# Design review: a minibinder for a GyrI-like domain-containing protein

The starting design was an 84-residue helical minibinder, modelled against a GyrI-like domain-containing protein from unclassified Bacillota. All structures and changes in binding described here were predicted by computer, and none was measured at the bench.

Target sequence: MPKLVNLQVKELPRMYVVGRAIRVKMDMEENPIPALWDRCFAEGTFETLEALEDYHLDKDYVGWLGDWSEDSFVYICGMLMKPEVPVPEGFDWRELAPAKAAVGWIKGRVPEVLFHAHDLTLEALLEAGYEPDHGAGWSMELYNCPRYTNPDENGELILDYYIAVK

Starting design: SSEIFEIDKEDLKEWKKELEKAKNDPSKSFEHKFELFVIFKSAYDRIKRFYDANGGDSDDKSLKEALDEFEEALYAYRDSVKER

In silico complex, binder last:
């Protein structure tokens, strides 16, 4: 069973999430997100984003969820960038206003860490006296190297999960 | 390989319970419940693909039953989120 092993609160500057986007519909036949990640790796998306070294705000890959509607949202497979970033042709992006965020470190196995990341982060931020900022309209998975990429002897890893707070 | 199938079966049963718990949780927002549907569907799609690729023969009856029950719970959960 996944567990929270750390909670951070970060002041995030104005930034862009840059990468490849897909709109995820509730009545989808197949979940398009795994295929999006596969396409990103196969097409060199992250090699292109990594080459923008002067514009990185974080070197790790993210899965960003936002632009919510009644029956869909946008998922972006990408990286966090400074606002000045020269977005590559054909890439998708969203601008993120400055925000305070709670970051939960969720330890467990794949896929269960994803099942519990939101709940455990939310519970922890509430216990620490914060309030989620639903008006921000996004949440984010961050895949840190080596926390996520180097599982321990029990096959457990750490997923970083971001929830904007007031 | 039978150990792998048995682990996946027990995971499916546990995940079904988690979906049912989340379905009835009034503190979860629409966005949170929708996100959770997407994450569980990703796990289901992966396991279904693995099951189908391995022929899905009669030796996998209990895994097939768990998979069918999870599928039913997954889409009942989606429908409940839609009706909010």
């Amino acid at each position: 069973m996944p567990k929270l092993v750390n909670l951070q609160v970060k002041e995030l500057p104005r930034m862009y999430v840059v990468g490849r986007a897909i709109r995820v519909k509730m009545d989808m036949e197949e979940n398009p997100i795994p295929a999006l990640w596969d396409r990103c790796f196969a097409e060199g998306t992250f090699e292109t984003l990594e080459a923008l070294e002067d514009y990185h705000l974080d070197k790790d890959y993210v899965g960003w969820l936002g632009d919510w509607s009644e029956d869909s949202f946008v998922y972006i497979c990408g990286m966090l960038m400074k606002p000045e970033v020269p977005v590559p042709e054909g890439f998708d992006w969203r601008e993120l206003a400055p925000a305070k965020a709670a970051v939960g470190w969720i330890k467990g196995r794949v896929p269960e860490v994803l099942f519990h990341a939101h709940d455990l982060t939310l519970e922890a931020l509430l216990e620490a006296g914060y309030e989620p900022d639903h008006g921000a309209g996004w949440s984010m998975e961050l895949y840190n190297c080596p926390r996520y990429t180097n599982p321990d002897e029990n096959g457990e890893l750490i997923l970083d999960y971001y929830i904007a707070v007031k | 390989s039978s150990e792998i199938f048995e682990i996946d079966k027990e995971d499916l049963k546990e995940w079904k319970k988690e979906l049912e718990k989340a379905k009835n949780d009034p503190s979860k927002s629409f966005e949170h419940k929708f996100e959770l549907f997407v994450i569980f569907k990703s796990a289901y799609d992966r396991i279904k693909r693995f099951y189908d690729a391995n022929g899905g023969d009669s030796d996998d009856k209990s895994l097939k039953e768990a998979l069918d029950e999870f599928e039913e719970a997954l889409y009942a959960y989606r429908d409940s989120v839609k009706e909010r």

The binder's third helix supplied most of the interface. Its F34, F37 and V38 lay against the target's V24–M28 stretch, E35 hydrogen-bonded to target H118 and Y161, and L36, I39, F40 and A43 gathered around target F115. From helix 2, W15 also met F115, while R78 and K82 in helix 4 rested against target M26. Each mutant was made from the working design, meaning the best binder up to that point.

## E31A

Binder E31, early in helix 3, lay against target W68 and was shortened to alanine. The mutant underperformed the starting design in silico by a wide margin and was dropped. A31 still touched W68, and binder E18 gained a packing contact with target H116, so the contacts did not explain the loss.

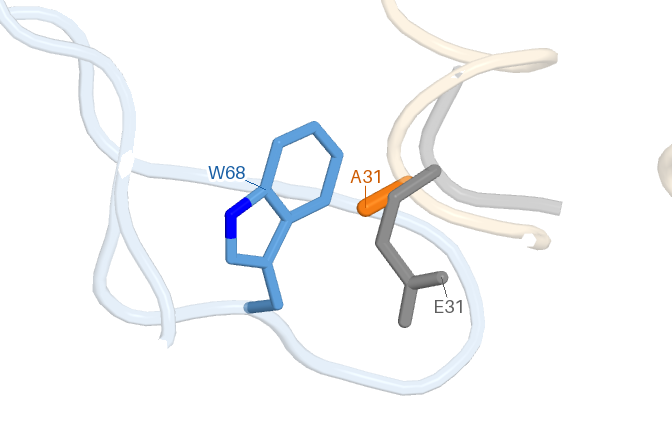
E31A beside target W68, with the old side chain in gray, the new one in orange and the target in blue. In every panel, a dashed line is a polar contact in that particular model; the discussion ignores those that don't recur across predictions.

## F34W, E35I and L36Q

Three neighbours in helix 3 changed together. F34 had nestled among target K25, M26, W68, D71, S72 and F73; E35 had touched L65 and bonded to H118 and Y161; L36 had leaned on F115. In silico, this mutant badly underperformed, leaving the starting design in place. It could not be positioned reliably on the target. An oversized ring, lost hydrogen bonds or added polarity beside F115 could each have contributed.

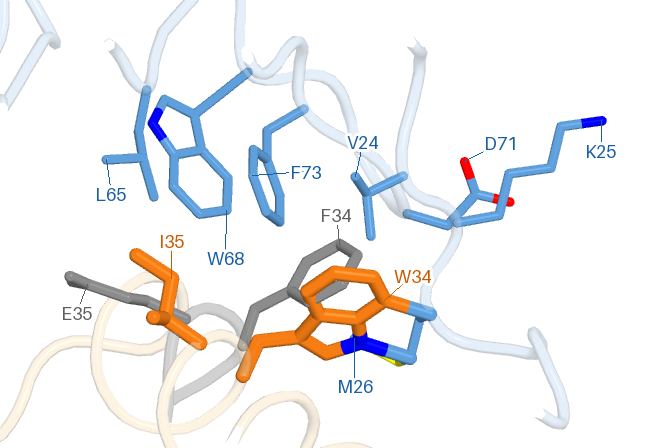
F34W and E35I, shown with target residues including M26, L65, W68 and F73.

## F34I, E35L and F37G

F34 and E35 were replaced again, this time alongside F37, which had covered target M26 and M28. The combination also underperformed heavily in silico and was discarded. I34 reached only M26, W68 and D71, L35 touched L65 and H118 without hydrogen bonding, and G37 scarcely reached M26. Binder V38 also lost its backbone hydrogen bond to target N31. Thinner packing and missing polar bonds probably outweighed the contacts gained elsewhere, though no single substitution could be blamed.

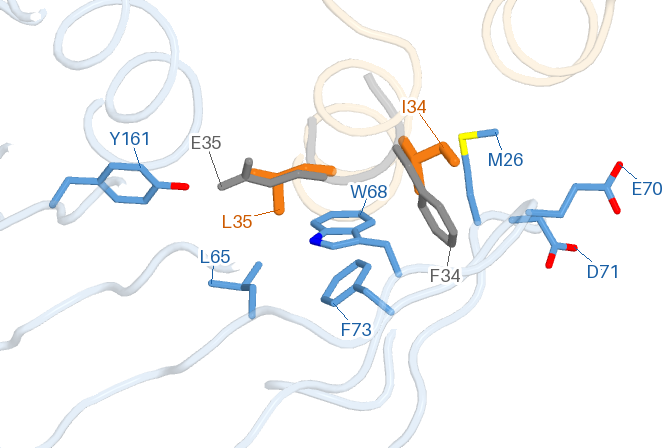
F34I and E35L among target residues including M26, L65, W68, D71 and Y161.

## E35W

Binder E35 alone became tryptophan. Besides bonding to target H118 and Y161, the glutamate had sat near the like-charged E141. The mutant underperformed in silico and was not kept. W35 contacted target I33, L65, F73, Y75 and E141 but formed neither hydrogen bond. This suggested that matching the site's polar groups mattered more than filling it or relieving charge repulsion, consistent with the mutants carrying isoleucine or leucine here.

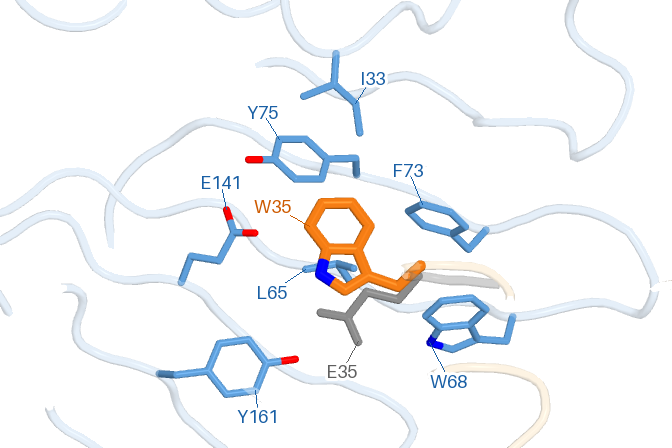
E35W with target I33, L65, W68, F73, Y75, E141 and Y161.

## S42G

S42, in binder helix 3, only grazed target N31 and P34 before it was changed to glycine. This mutant outperformed the starting design in silico and became the working design. G42 kept a marginal contact with N31. Elsewhere, binder R78 gained a salt bridge to target D27, and K41 lost contact with target E30. Glycine usually costs helix stability, but removing the side chain may have let the helix settle more comfortably against the target's loop.

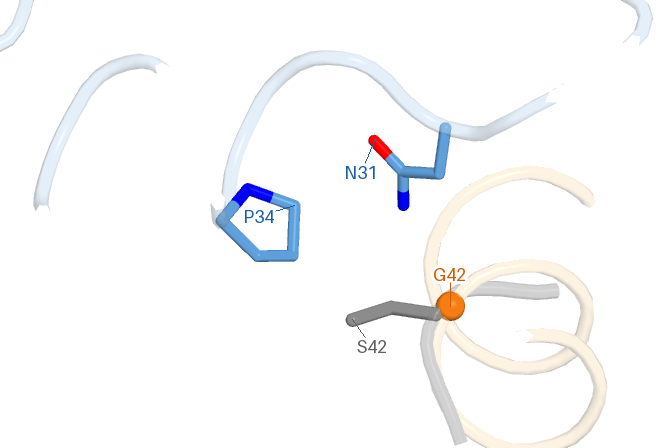
S42G next to target N31 and P34.

## S29T, I39N and F40Y

Binder S29, in the loop before helix 3, had no stable partner. I39 had rested on target L114 and F115, and F40 on F115. Together the substitutions outperformed the working design in silico, and all were carried forward with S42G.

N39 retained the isoleucine's contacts and added a hydrogen bond to the L114 backbone. Y40 stayed on F115, and T29 brushed target H134. Binder V81 now met target M26 and K41 regained E30, while the R78 salt bridge disappeared. An amide satisfying a target backbone group was a plausible source of the gain, but I39N was never tested alone.

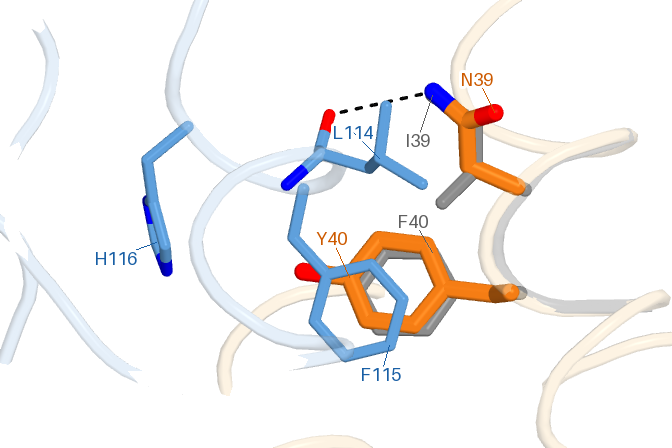
I39N and F40Y with target L114, F115 and H116.

## V81L

In helix 4, binder V81 touched target M26 and was enlarged to leucine. The result was level with the working design in silico, so valine stayed. L81 still met M26, while binder F34 lost contact with target K25. The position apparently accepted a somewhat larger hydrophobic side chain without profiting from it.

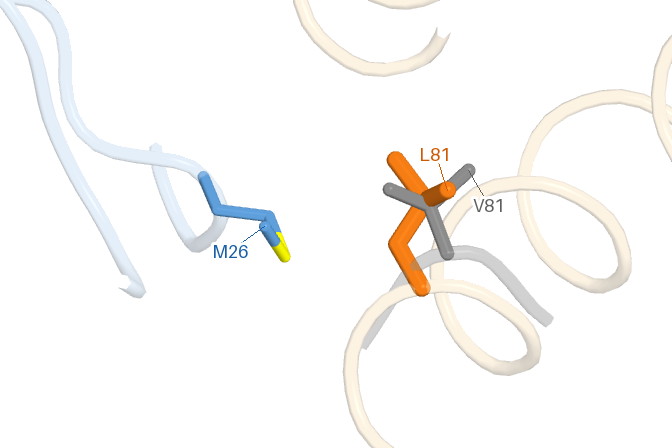
V81L beside target M26.

## E14R

This substitution reversed the charge of binder E14, a helix 2 residue in faint contact with target M1. In silico performance hardly moved, and the substitution was not adopted. R14 did form a salt bridge with target E112. Such pairs often yield little where water competes for both charges, which may have been the case here.

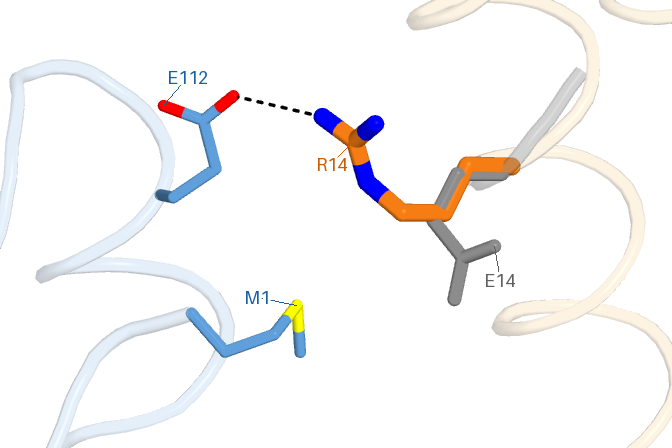
E14R with target M1 and E112.

## D11E, F30I and H32A

Binder D11, in helix 2, had sat near the like-charged target E112. At the start of helix 3, F30 had touched target M26 and E70, and H32 had touched H118 and D119. The mutant underperformed in silico and was set aside. E11 remained near E112, I30 had no lasting contact, and A32 kept only H118. Binder E35 also lost its hydrogen bond to H118. The smaller side chains probably loosened this end of the helix, although their separate effects were unresolved.

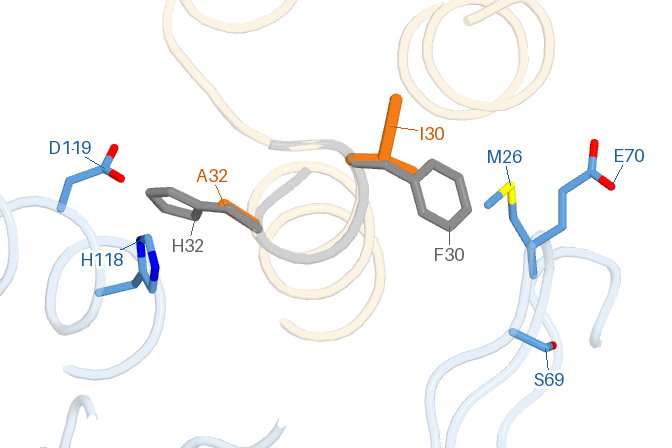
H32A and F30I with target M26, S69, E70, H118 and D119.

## V81R

Binder V81, still against target M26, was next exchanged for arginine. This mutant underperformed sharply in silico, and valine was retained. R81 still touched M26, and the only contact lost was between binder K41 and target E30, which hardly accounted for the drop. Since leucine had been tolerated, a long, charged side chain may have been ill suited to this hydrophobic spot.

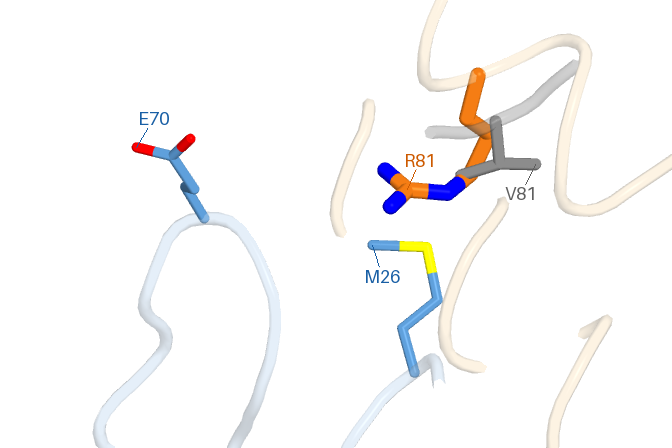
V81R near target M26 and E70.

## I4Q, E14R and R46M

Binder I4 in helix 1 and R46 in helix 3 had no persistent target contacts, and E14 only skimmed target M1. Changing all three roughly matched the working design in silico, and none was kept. Q4 and M46 remained unengaged. R14 again paired with target E112, while binder E18 lost its hydrogen bond to target H116. Once more, the added salt bridge came with no net predicted benefit.

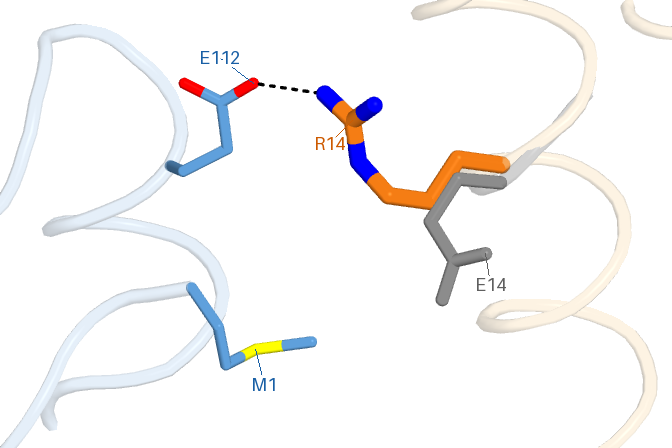
E14R in the triple mutant, with target M1 and E112.

## K41V

Binder K41, in helix 3, had stretched along target M28 and E30 and hydrogen-bonded to the backbone of E29. With valine there, the design greatly underperformed in silico, so lysine stayed. V41 touched M28, E30 and N31 but could not make the side-chain hydrogen bond. That loss, perhaps compounded by the poor fit of a short, β-branched residue in a helix, was a likely cause.

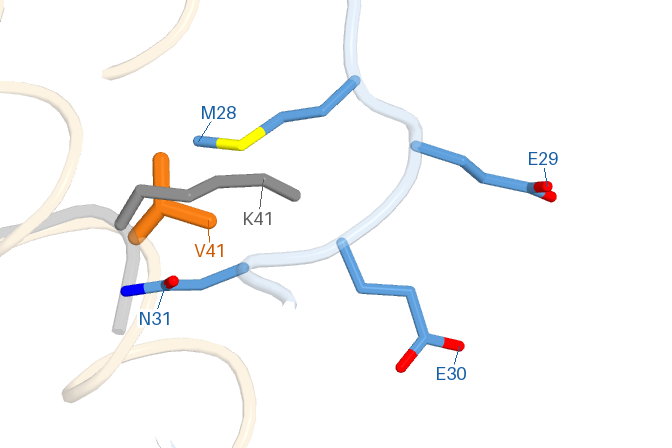
K41V alongside target M28, E29, E30 and N31.

## I7E, F37L and K41Q

Binder I7, in a loop, lightly touched target P111; F37 covered M26 and M28; and K41 held the E29 backbone. The triple mutant performed on a par with the working design in silico and did not replace it. E7 just reached target R109, L37 kept only M28, and binder E35 gained packing against target Y161.

Q41 had the same partners as V41 and likewise lacked the bond to E29. Losing that bond was therefore probably not the whole explanation for valine's result. A longer, polar, helix-friendly side chain may have mattered more, though the accompanying substitutions could have compensated.

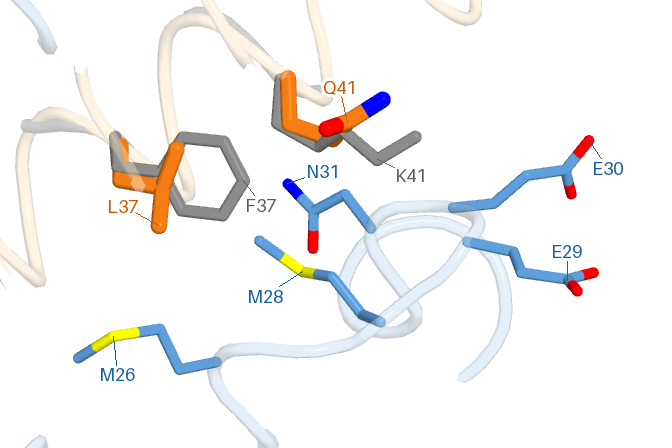
K41Q and F37L with target M26, M28, E29, E30 and N31.

## I7K

Binder I7, with its slight contact to target P111, was changed to lysine. There was no appreciable difference in silico, and isoleucine remained. K7 found no regular partner, and the contacts of binder K41 with target E30 and V81 with M26 lapsed. Position 7 appeared peripheral to the interface.

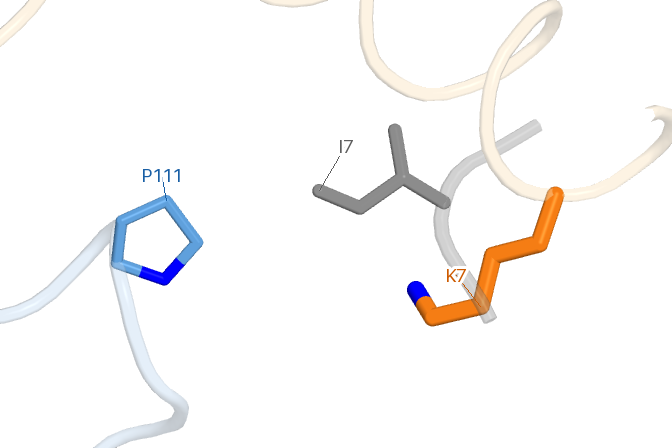
I7K with target P111.

## Y44K

Binder Y44, in helix 3, made no sustained contact with the target and was replaced by lysine. The mutant severely underperformed in silico and was rejected. Its placement on the target was too uncertain for contacts to offer an explanation. The tyrosine may have supported the binder's own fold, holding the interface helix in position.

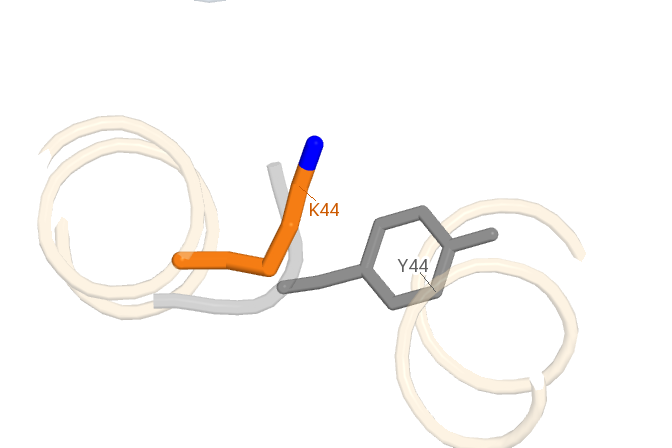
Y44K, with no target residue near enough to be drawn.

## The design with S29T, I39N, F40Y and S42G

The best design overall carried these four substitutions. It outperformed the starting design in silico, and its interface was predicted with confidence.

Final design: SSEIFEIDKEDLKEWKKELEKAKNDPSKTFEHKFELFVNYKGAYDRIKRFYDANGGDSDDKSLKEALDEFEEALYAYRDSVKER

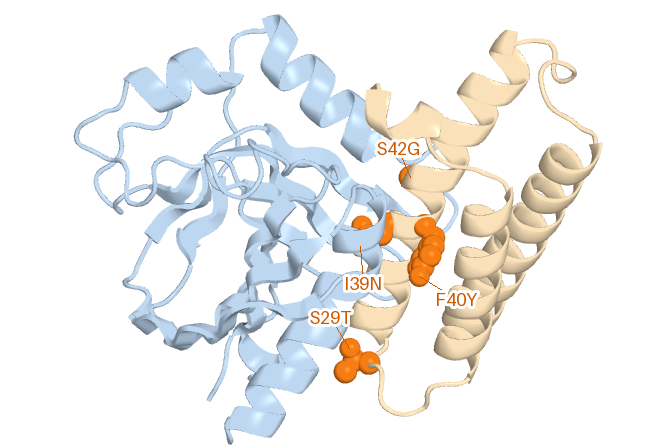
The whole final complex, with the target in pale blue, the binder in pale orange and side chains that differ from the start as orange spheres.

The predictions favored a binder whose third helix combined aromatic packing with well-placed polar groups. That meant phenylalanine at 34 among target M26, W68 and F73, valine at 38 against V24 and M28, and glutamate at both 31, beside W68, and 35, bonded to H118 and Y161. Around target F115, they favored binder W15, L36 and A43, with N39 and Y40 supported only as a set that included T29. Glycine suited position 42, a long polar side chain suited 41, and a modest hydrophobic one suited 81.

The predictions disfavored hydrophobic replacements at 35, alanine at 31, valine at 41, arginine at 81 and lysine at 44, even though Y44 did not engage the target. Combinations that replaced F34, or shrank F30 and H32, also fared poorly, while charge changes at the peripheral positions 7 and 14 brought no predicted gain.